Designing a minibinder against a Photobacterium DUF5062 protein

The target is a DUF5062 domain-containing protein from Photobacterium.

Target sequence: MKKHKNEAKLLKKALELGFAFAKKQGFNDLDRGVGSTDRVECIYRLLVECKQITPLAVDKEDGVNMKHKLVLWISRLLPENHELLQ

Starting binder sequence: SLAERQLAELKRDVQRLIDLAGSITEIAESKDPDKEGNRRRATEYFEELLGLKRSTLEKIDASEVPEEMKSLLRFVVDWLGRQGRKQFERVLAQ

The predicted pose of the binder on its target:
């Protein structure tokens, strides 16, 4: 599997932004209600529900592909010269 | 407006659901050796969570809240119910 050099850091930022997005919708501290191993799926599905990302095909919905979708999502939101995209 | 008041009430219900799921999770991750006490407290939280989930879904359906917001609320409520059950089962397995 090919990984972006900063994929783990990008994923962490994506989760932080995803829970901040939930807070803006009125769901404070949603991360408290979600176990650490389920946060990727939670944010993935939240973003699909809010039409921020397109869903994966059903046969491709696994943890690795969900992480990749979130990494791509945050990469599109960051400035092109952001340190994590270098 | 009525829809705005209903939405505010629903968001308070969801906040309580977050707190309940979080409390069960904290018990599941606790190193407290009193396993029987942990099971009793988690059971009480989970029973409240199930009742509140049911009433919240009913209020969502009956509300004048826009359908796009209803969909988001149902997603969050369903997710919290699943998380609460997962963590409750984890406590019972200890």
């Amino acid at each position: 599997m090919k990984k972006h050099k900063n994929e783990a850091k990008l994923l962490k930022k994506a989760l932080e932004l995803g829970f901040a997005f939930a807070k803006k919708q009125g769901f404070n501290d949603l991360d408290r209600g979600v176990g650490s191993t389920d946060r990727v799926e939670c944010i993935y599905r939240l973003l699909v529900e809010c039409k921020q990302i397109t869903p994966l095909a059903v046969d491709k919905e696994d943890g690795v592909n969900m992480k990749h979708k979130l990494v791509l999502w945050i990469s599109r939101l960051l400035p092109e010269n952001h340190e994590l995209l270098q | 407006s009525l829809a705005e008041r209903q939405l505010a009430e629903l968001k308070r219900d969801v906040q309580r659901l977050i707190d309940l799921a979080g409390s069960i999770t904290e018990i599941a991750e606790s190193k407290d050796p009193d396993k029987e006490g942990n099971r009793r407290r988690a059971t009480e939280y989970f029973e409240e969570l199930l009742g509140l989930k049911r009433s919240t879904l009913e209020k969502i359906d009956a509300s004048e809240v826009p359908e796009e917001m209803k969909s988001l609320l149902r997603f969050v409520v369903d997710w919290l119910g699943r998380q609460g059950r997962k963590q409750f089962e984890r406590v019972l397995a200890q």

All structures here are modelled, and all binding outcomes are computed from them rather than measured.

1. E26I/F75T is predicted to bind worse than the starting design, which remains the template. In binder helix 1, Ile26 gives up the glutamate's salt bridge to target Arg32. In helix 3, Phe75 lies against target Arg45, Leu46 and Glu49; the smaller threonine hydrogen-bonds to Glu49 but no longer reaches Leu46. Lost charge pairing, lost hydrophobic contact or both could be responsible.

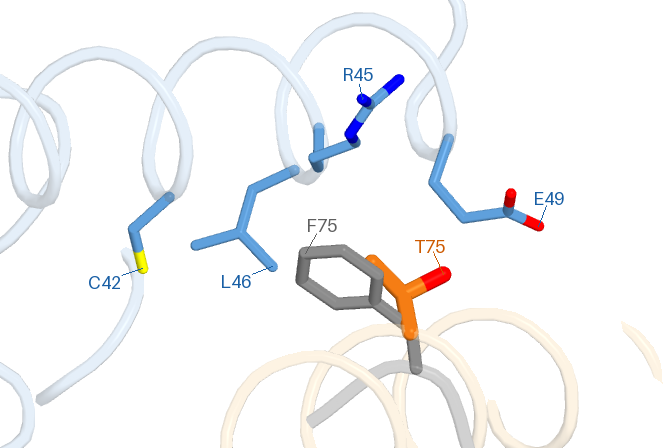
F75T is shown near target Arg45, Leu46 and Glu49, with the old side chain gray, the new one orange and target residues blue. Dashes in these pictures mark polar contacts in a single prediction; the text counts only contacts that most of the models share.

2. D19S/M69R is predicted to bind better and becomes the template. Binder Ser19 hydrogen-bonds to target Arg32 where aspartate formed a salt bridge. Arg69, in helix 3, grazes target Gln25, whereas methionine had no stable contact. These contacts do not readily explain the gain.

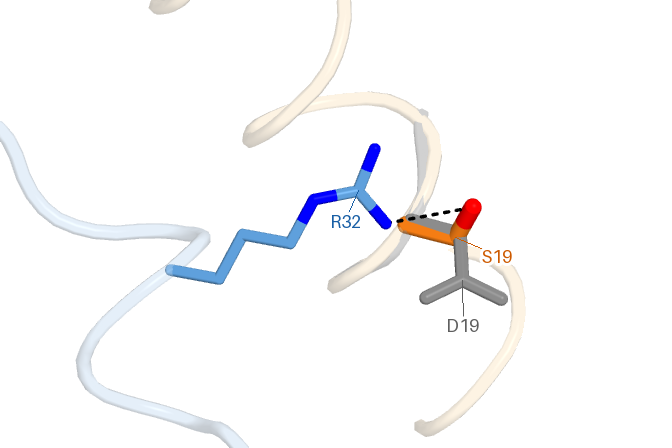
D19S is shown beside target Arg32.

3. Q15N/F75M leaves predicted binding about the same and is not kept. Binder Asn15 retains glutamine's hydrogen bond to the backbone of target Asn28 and adds one to that of Gly26. Binder Met75 covers the same target residues as phenylalanine, suggesting that a sizeable hydrophobic side chain can serve here without being aromatic.

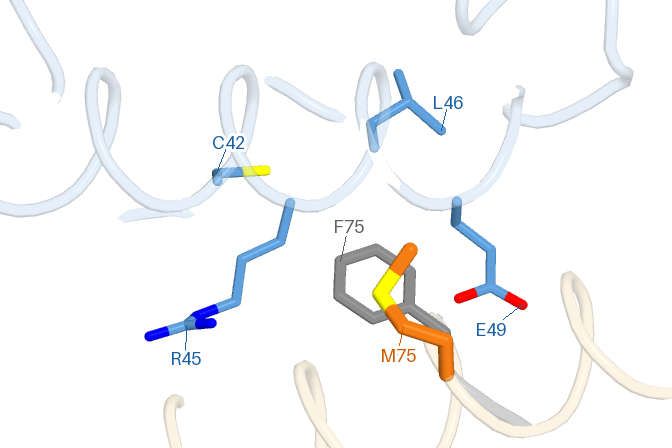
F75M is shown with target Arg45, Leu46 and Glu49.

4. With L72V/Q87Y, the design is predicted to bind better, and both helix 3 mutations are carried forward. Val72 keeps leucine's contacts with target Phe27 and Cys50 but leaves Gln25. Binder Tyr87 rests against target Gly35, which glutamine only brushed. Glycine leaves its backbone accessible to a flat ring, which may help, although neither mutation is tested alone.

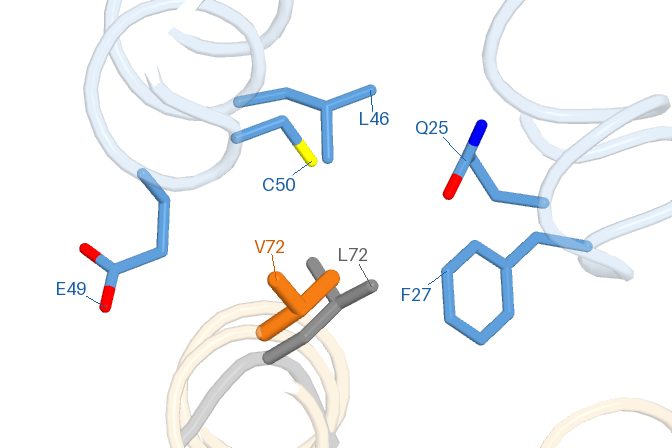
L72V is shown among target Gln25, Phe27 and Cys50.

5. I18L/K86L is predicted to bind far worse, so the template stands. Binder Leu86 cannot form lysine's salt bridge with target Asp38. Binder Leu18 still meets target Asp29 and Leu30 and also reaches Arg32, but its helix 1 neighbours Lys11, Gln15 and Ser19 lose contacts, including the hydrogen bond from Ser19 to Arg32. The altered branching may disturb the fit along this target loop, and the missing charge may also matter.

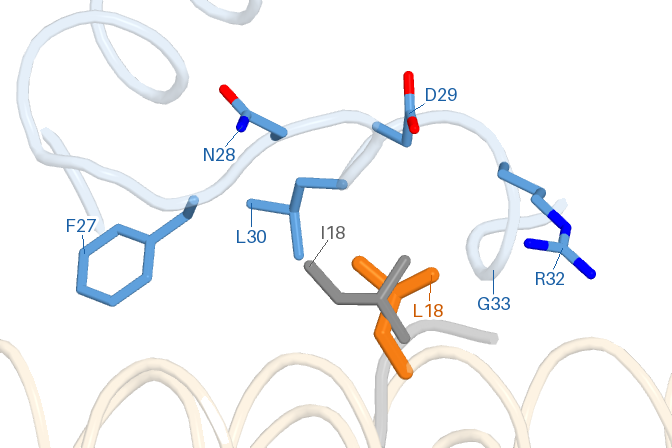
I18L is shown with target Asp29, Leu30 and Arg32.

6. Q15S/R69E makes little difference to predicted binding and is set aside. The short Ser15 loses the binder's hydrogen bond and side-chain contact with target Asn28, while binder Lys11 gains a hydrogen bond to the backbone of target Gln25. Neither residue at binder position 69 holds a lasting contact in this comparison. The Asn28 interaction appears replaceable.

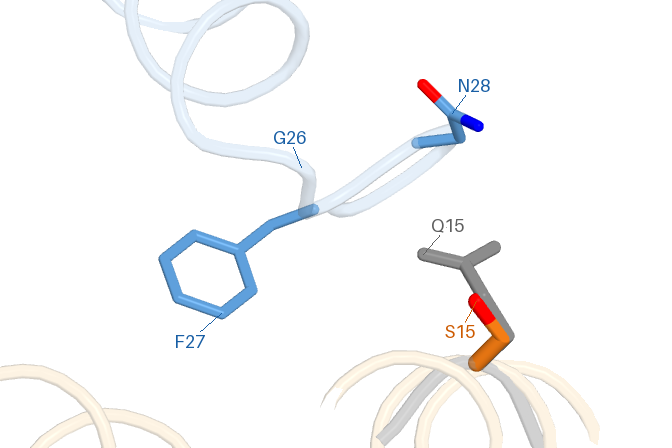
Q15S is shown near target Gly26, Phe27 and Asn28.

7. L73F/Q83E is predicted to bind better and gives the new template. Binder Phe73 meets target Phe27 as leucine did, now pairing aromatic side chains. Binder Glu83 keeps the backbone hydrogen bond with target Gly35 and adds contact with Val34, but exchanges a hydrogen bond to Asp38 for a close approach of like charges. Binder Arg82 also gains a salt bridge to target Glu41. Improved packing and this bridge may outweigh the repulsion, though each mutation's share is unknown.

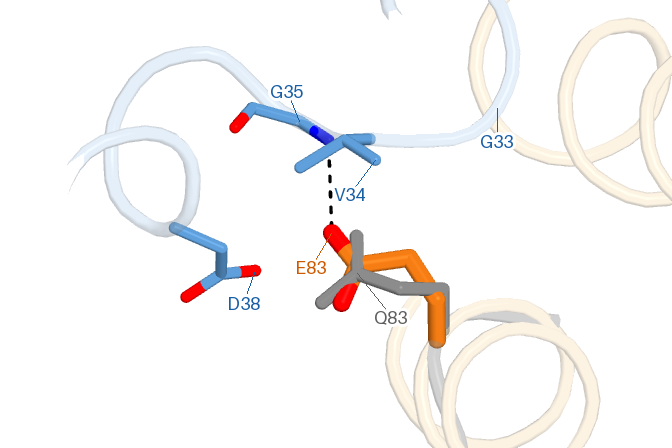
Q83E is shown with target Val34, Gly35 and Asp38.

8. T25V/E47K is predicted to bind about as well as the template, which is retained. Binder Val25 just reaches target Gly35, where threonine made no stable contact. Position 47, in binder helix 2, has no steady partner on the target with either charge. The bridge from binder Arg82 to target Glu41 disappears without evident cost, arguing against a major role for it.

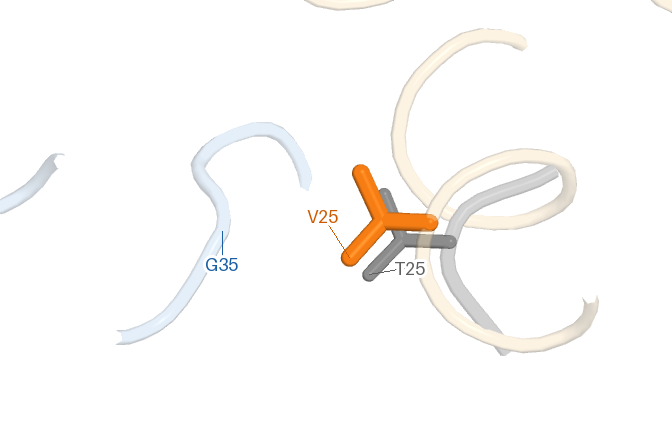
T25V is shown beside target Gly35.

9. For R69N/W79N, predicted binding is essentially unchanged, and neither mutation is adopted. Binder Trp79 spans target Val34, Asp38, Glu41 and Cys42, whereas asparagine only skims Val34 and Cys42. Binder Asn69 lacks the hydrogen bond that arginine makes to the backbone of target Gln25 in this template. The contacts do not explain why such losses are tolerated.

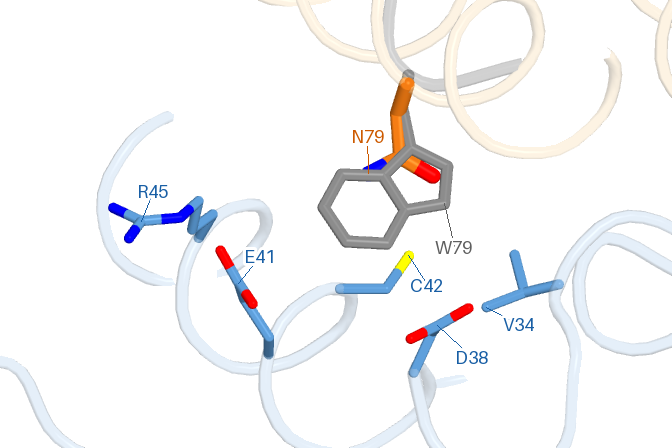
W79N is shown with target Val34, Asp38, Glu41 and Cys42.

10. K11Y/S19Y is predicted to bind much like the template and is not kept. Binder Lys11 contacts target Gly26; tyrosine extends across Gln25 to Phe27 and hydrogen-bonds to the Gln25 backbone. Binder Tyr19 leans on target Arg32 without serine's hydrogen bond, and binder Ile18 trades target Phe27 for Asp29. Gains and losses may cancel.

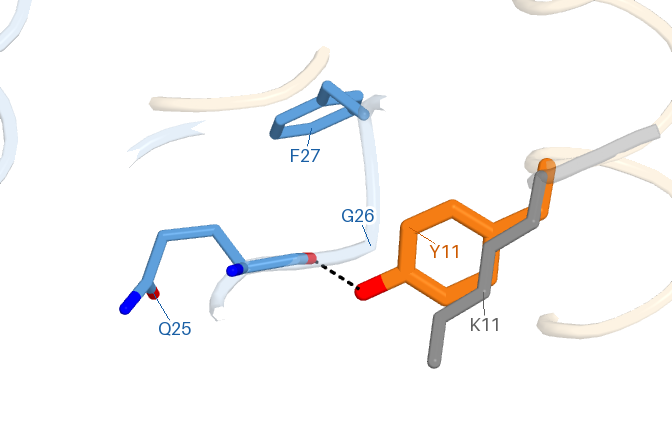
K11Y is shown alongside target Gln25, Gly26 and Phe27.

11. E26S/L80K is predicted to bind worse and is dropped. Binder Ser26 loses the salt bridge to target Arg32. Binder Leu80 sits against target Gly33, whereas lysine hydrogen-bonds to the backbone of Leu30 and Arg32. Nearby, binder Glu83 loses its hydrogen bond to target Gly35. The new bonds may not repay these losses and the cost of drawing a charge out of water.

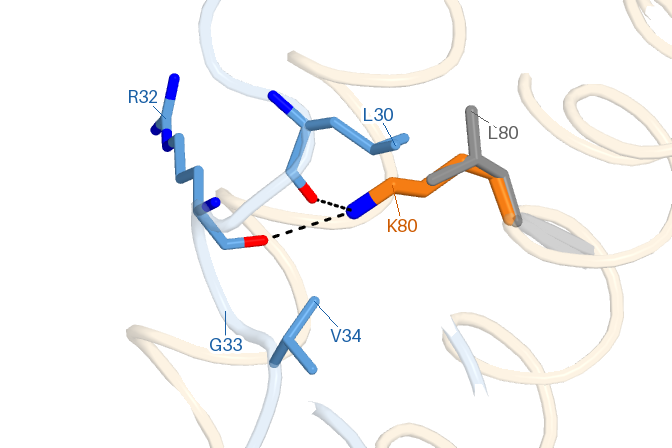
L80K is shown near target Leu30, Arg32 and Gly33.

12. With S71N/F75D, the design is predicted to bind worse, leaving the template in place. Binder Asn71 loses serine's hydrogen bond to target Glu49. Binder Asp75 gives up the ring's contacts with target Arg45 and Leu46 and puts a negative charge beside Glu49. Together with the threonine and methionine trials, this suggests that position 75 favors hydrophobic bulk, though each trial includes another mutation.

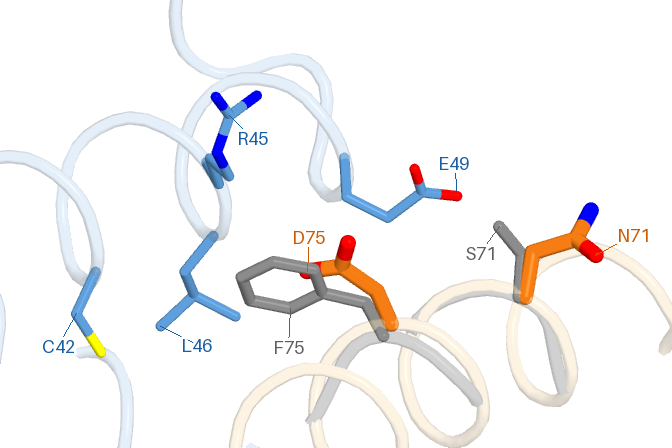
S71N/F75D is shown with target Arg45, Leu46 and Glu49.

13. Q15F/E83D brings no clear change in predicted binding and is not carried forward. Binder Phe15 lies against target Asn28 and Asp29 without glutamine's backbone hydrogen bond. Binder Asp83 still bonds to target Gly35 and sits near Asp38, but falls short of Val34. A new hydrogen bond from binder Tyr87 to target Asp38 may compensate.

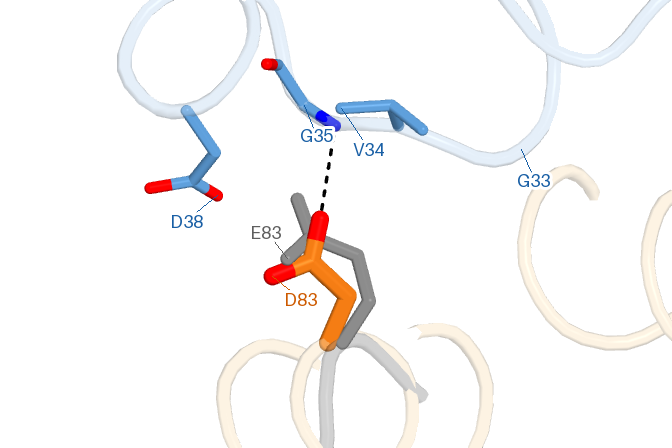
E83D is shown near target Val34, Gly35 and Asp38.

14. S23W/R69Q is predicted to bind about equally well, and the template stays. The binder loses the hydrogen bond from Ser23 to target Arg32 and that from its Arg69 to the backbone of target Gln25. Neither replacement finds a stable partner, so these bonds seem to contribute little, perhaps because water can replace them.

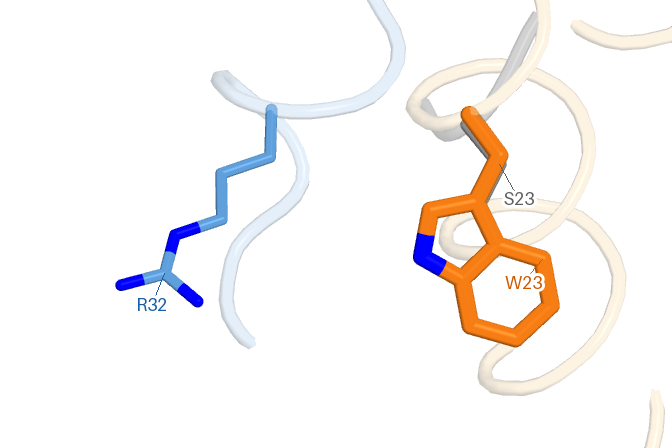
S23W is shown beside target Arg32.

15. E26H/L80H is predicted to bind worse and is discarded. Binder His80 keeps leucine's contact with target Gly33 and adds Leu30, but binder His26 forms no salt bridge to target Arg32. Every replacement of Glu26 accompanies poorer predicted binding, which points to that bridge, although a more polar residue at position 80 could also be costly.

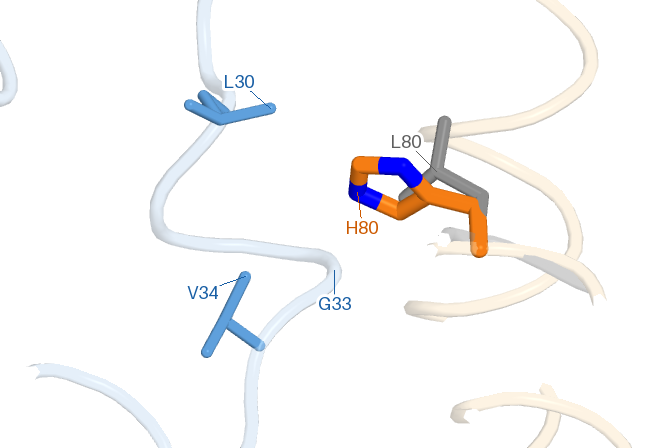
L80H is shown with target Leu30, Gly33 and Val34.

16. V72M/R82Y leaves predicted binding about level and is not adopted. Binder Met72 retains target Phe27 and Cys50 while exchanging Glu49 for Gln25. Binder Tyr82 gives up the salt bridge to target Glu41 and only grazes Asp38. Position 72 seems to accept different hydrophobic shapes, and the bridge again looks dispensable.

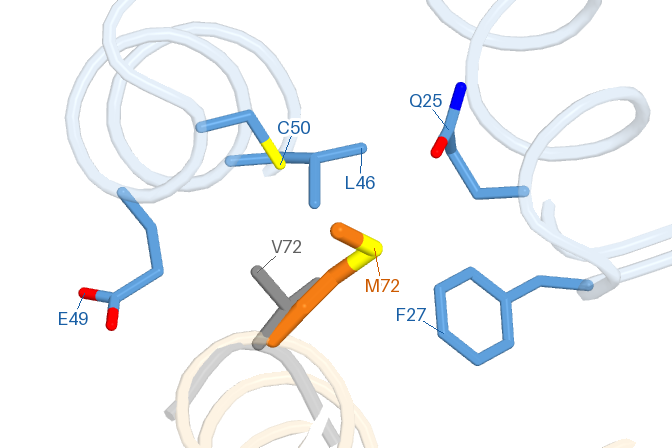
V72M is shown among target Gln25, Phe27, Glu49 and Cys50.

The best design is the template from trial 7, carrying D19S/M69R/L72V/L73F/Q83E/Q87Y. It is predicted to bind far better than the start, and its interface is modelled with confidence.

Final binder sequence: SLAERQLAELKRDVQRLISLAGSITEIAESKDPDKEGNRRRATEYFEELLGLKRSTLEKIDASEVPEERKSVFRFVVDWLGREGRKYFERVLAQ

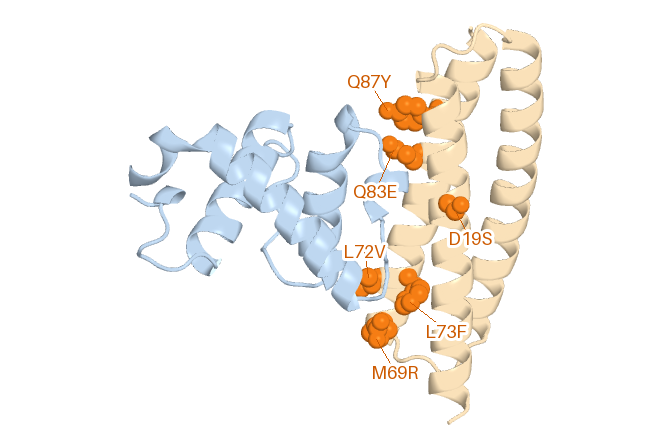
The whole final complex is shown with the target pale blue, the binder pale orange and side chains that differ from the start as orange spheres.

The predictions favor a binder whose helices 1 and 3 bring hydrophobic side chains to the target's loop and adjoining helix. Binder Val14, Ile18, Val72, Phe73 and Val76 surround target Phe27, while phenylalanine or methionine at position 75 covers target Arg45, Leu46 and Glu49. Binder Leu80 and Tyr87 lie against target Gly33 and Gly35, respectively. The favored polar arrangement has binder Glu26 and Ser19 facing target Arg32, binder Lys86 facing target Asp38, and an acidic residue at position 83 bonding to the backbone of target Gly35.

Binder positions 15, 69, 79 and 82 appear tolerant of the replacements tried. The predictions argue against removing the charge at 26 or 86, placing small polar or acidic residues at 75, putting lysine or histidine at 80, or changing Ile18 to leucine. Because all mutations come in pairs, each of these preferences remains an inference.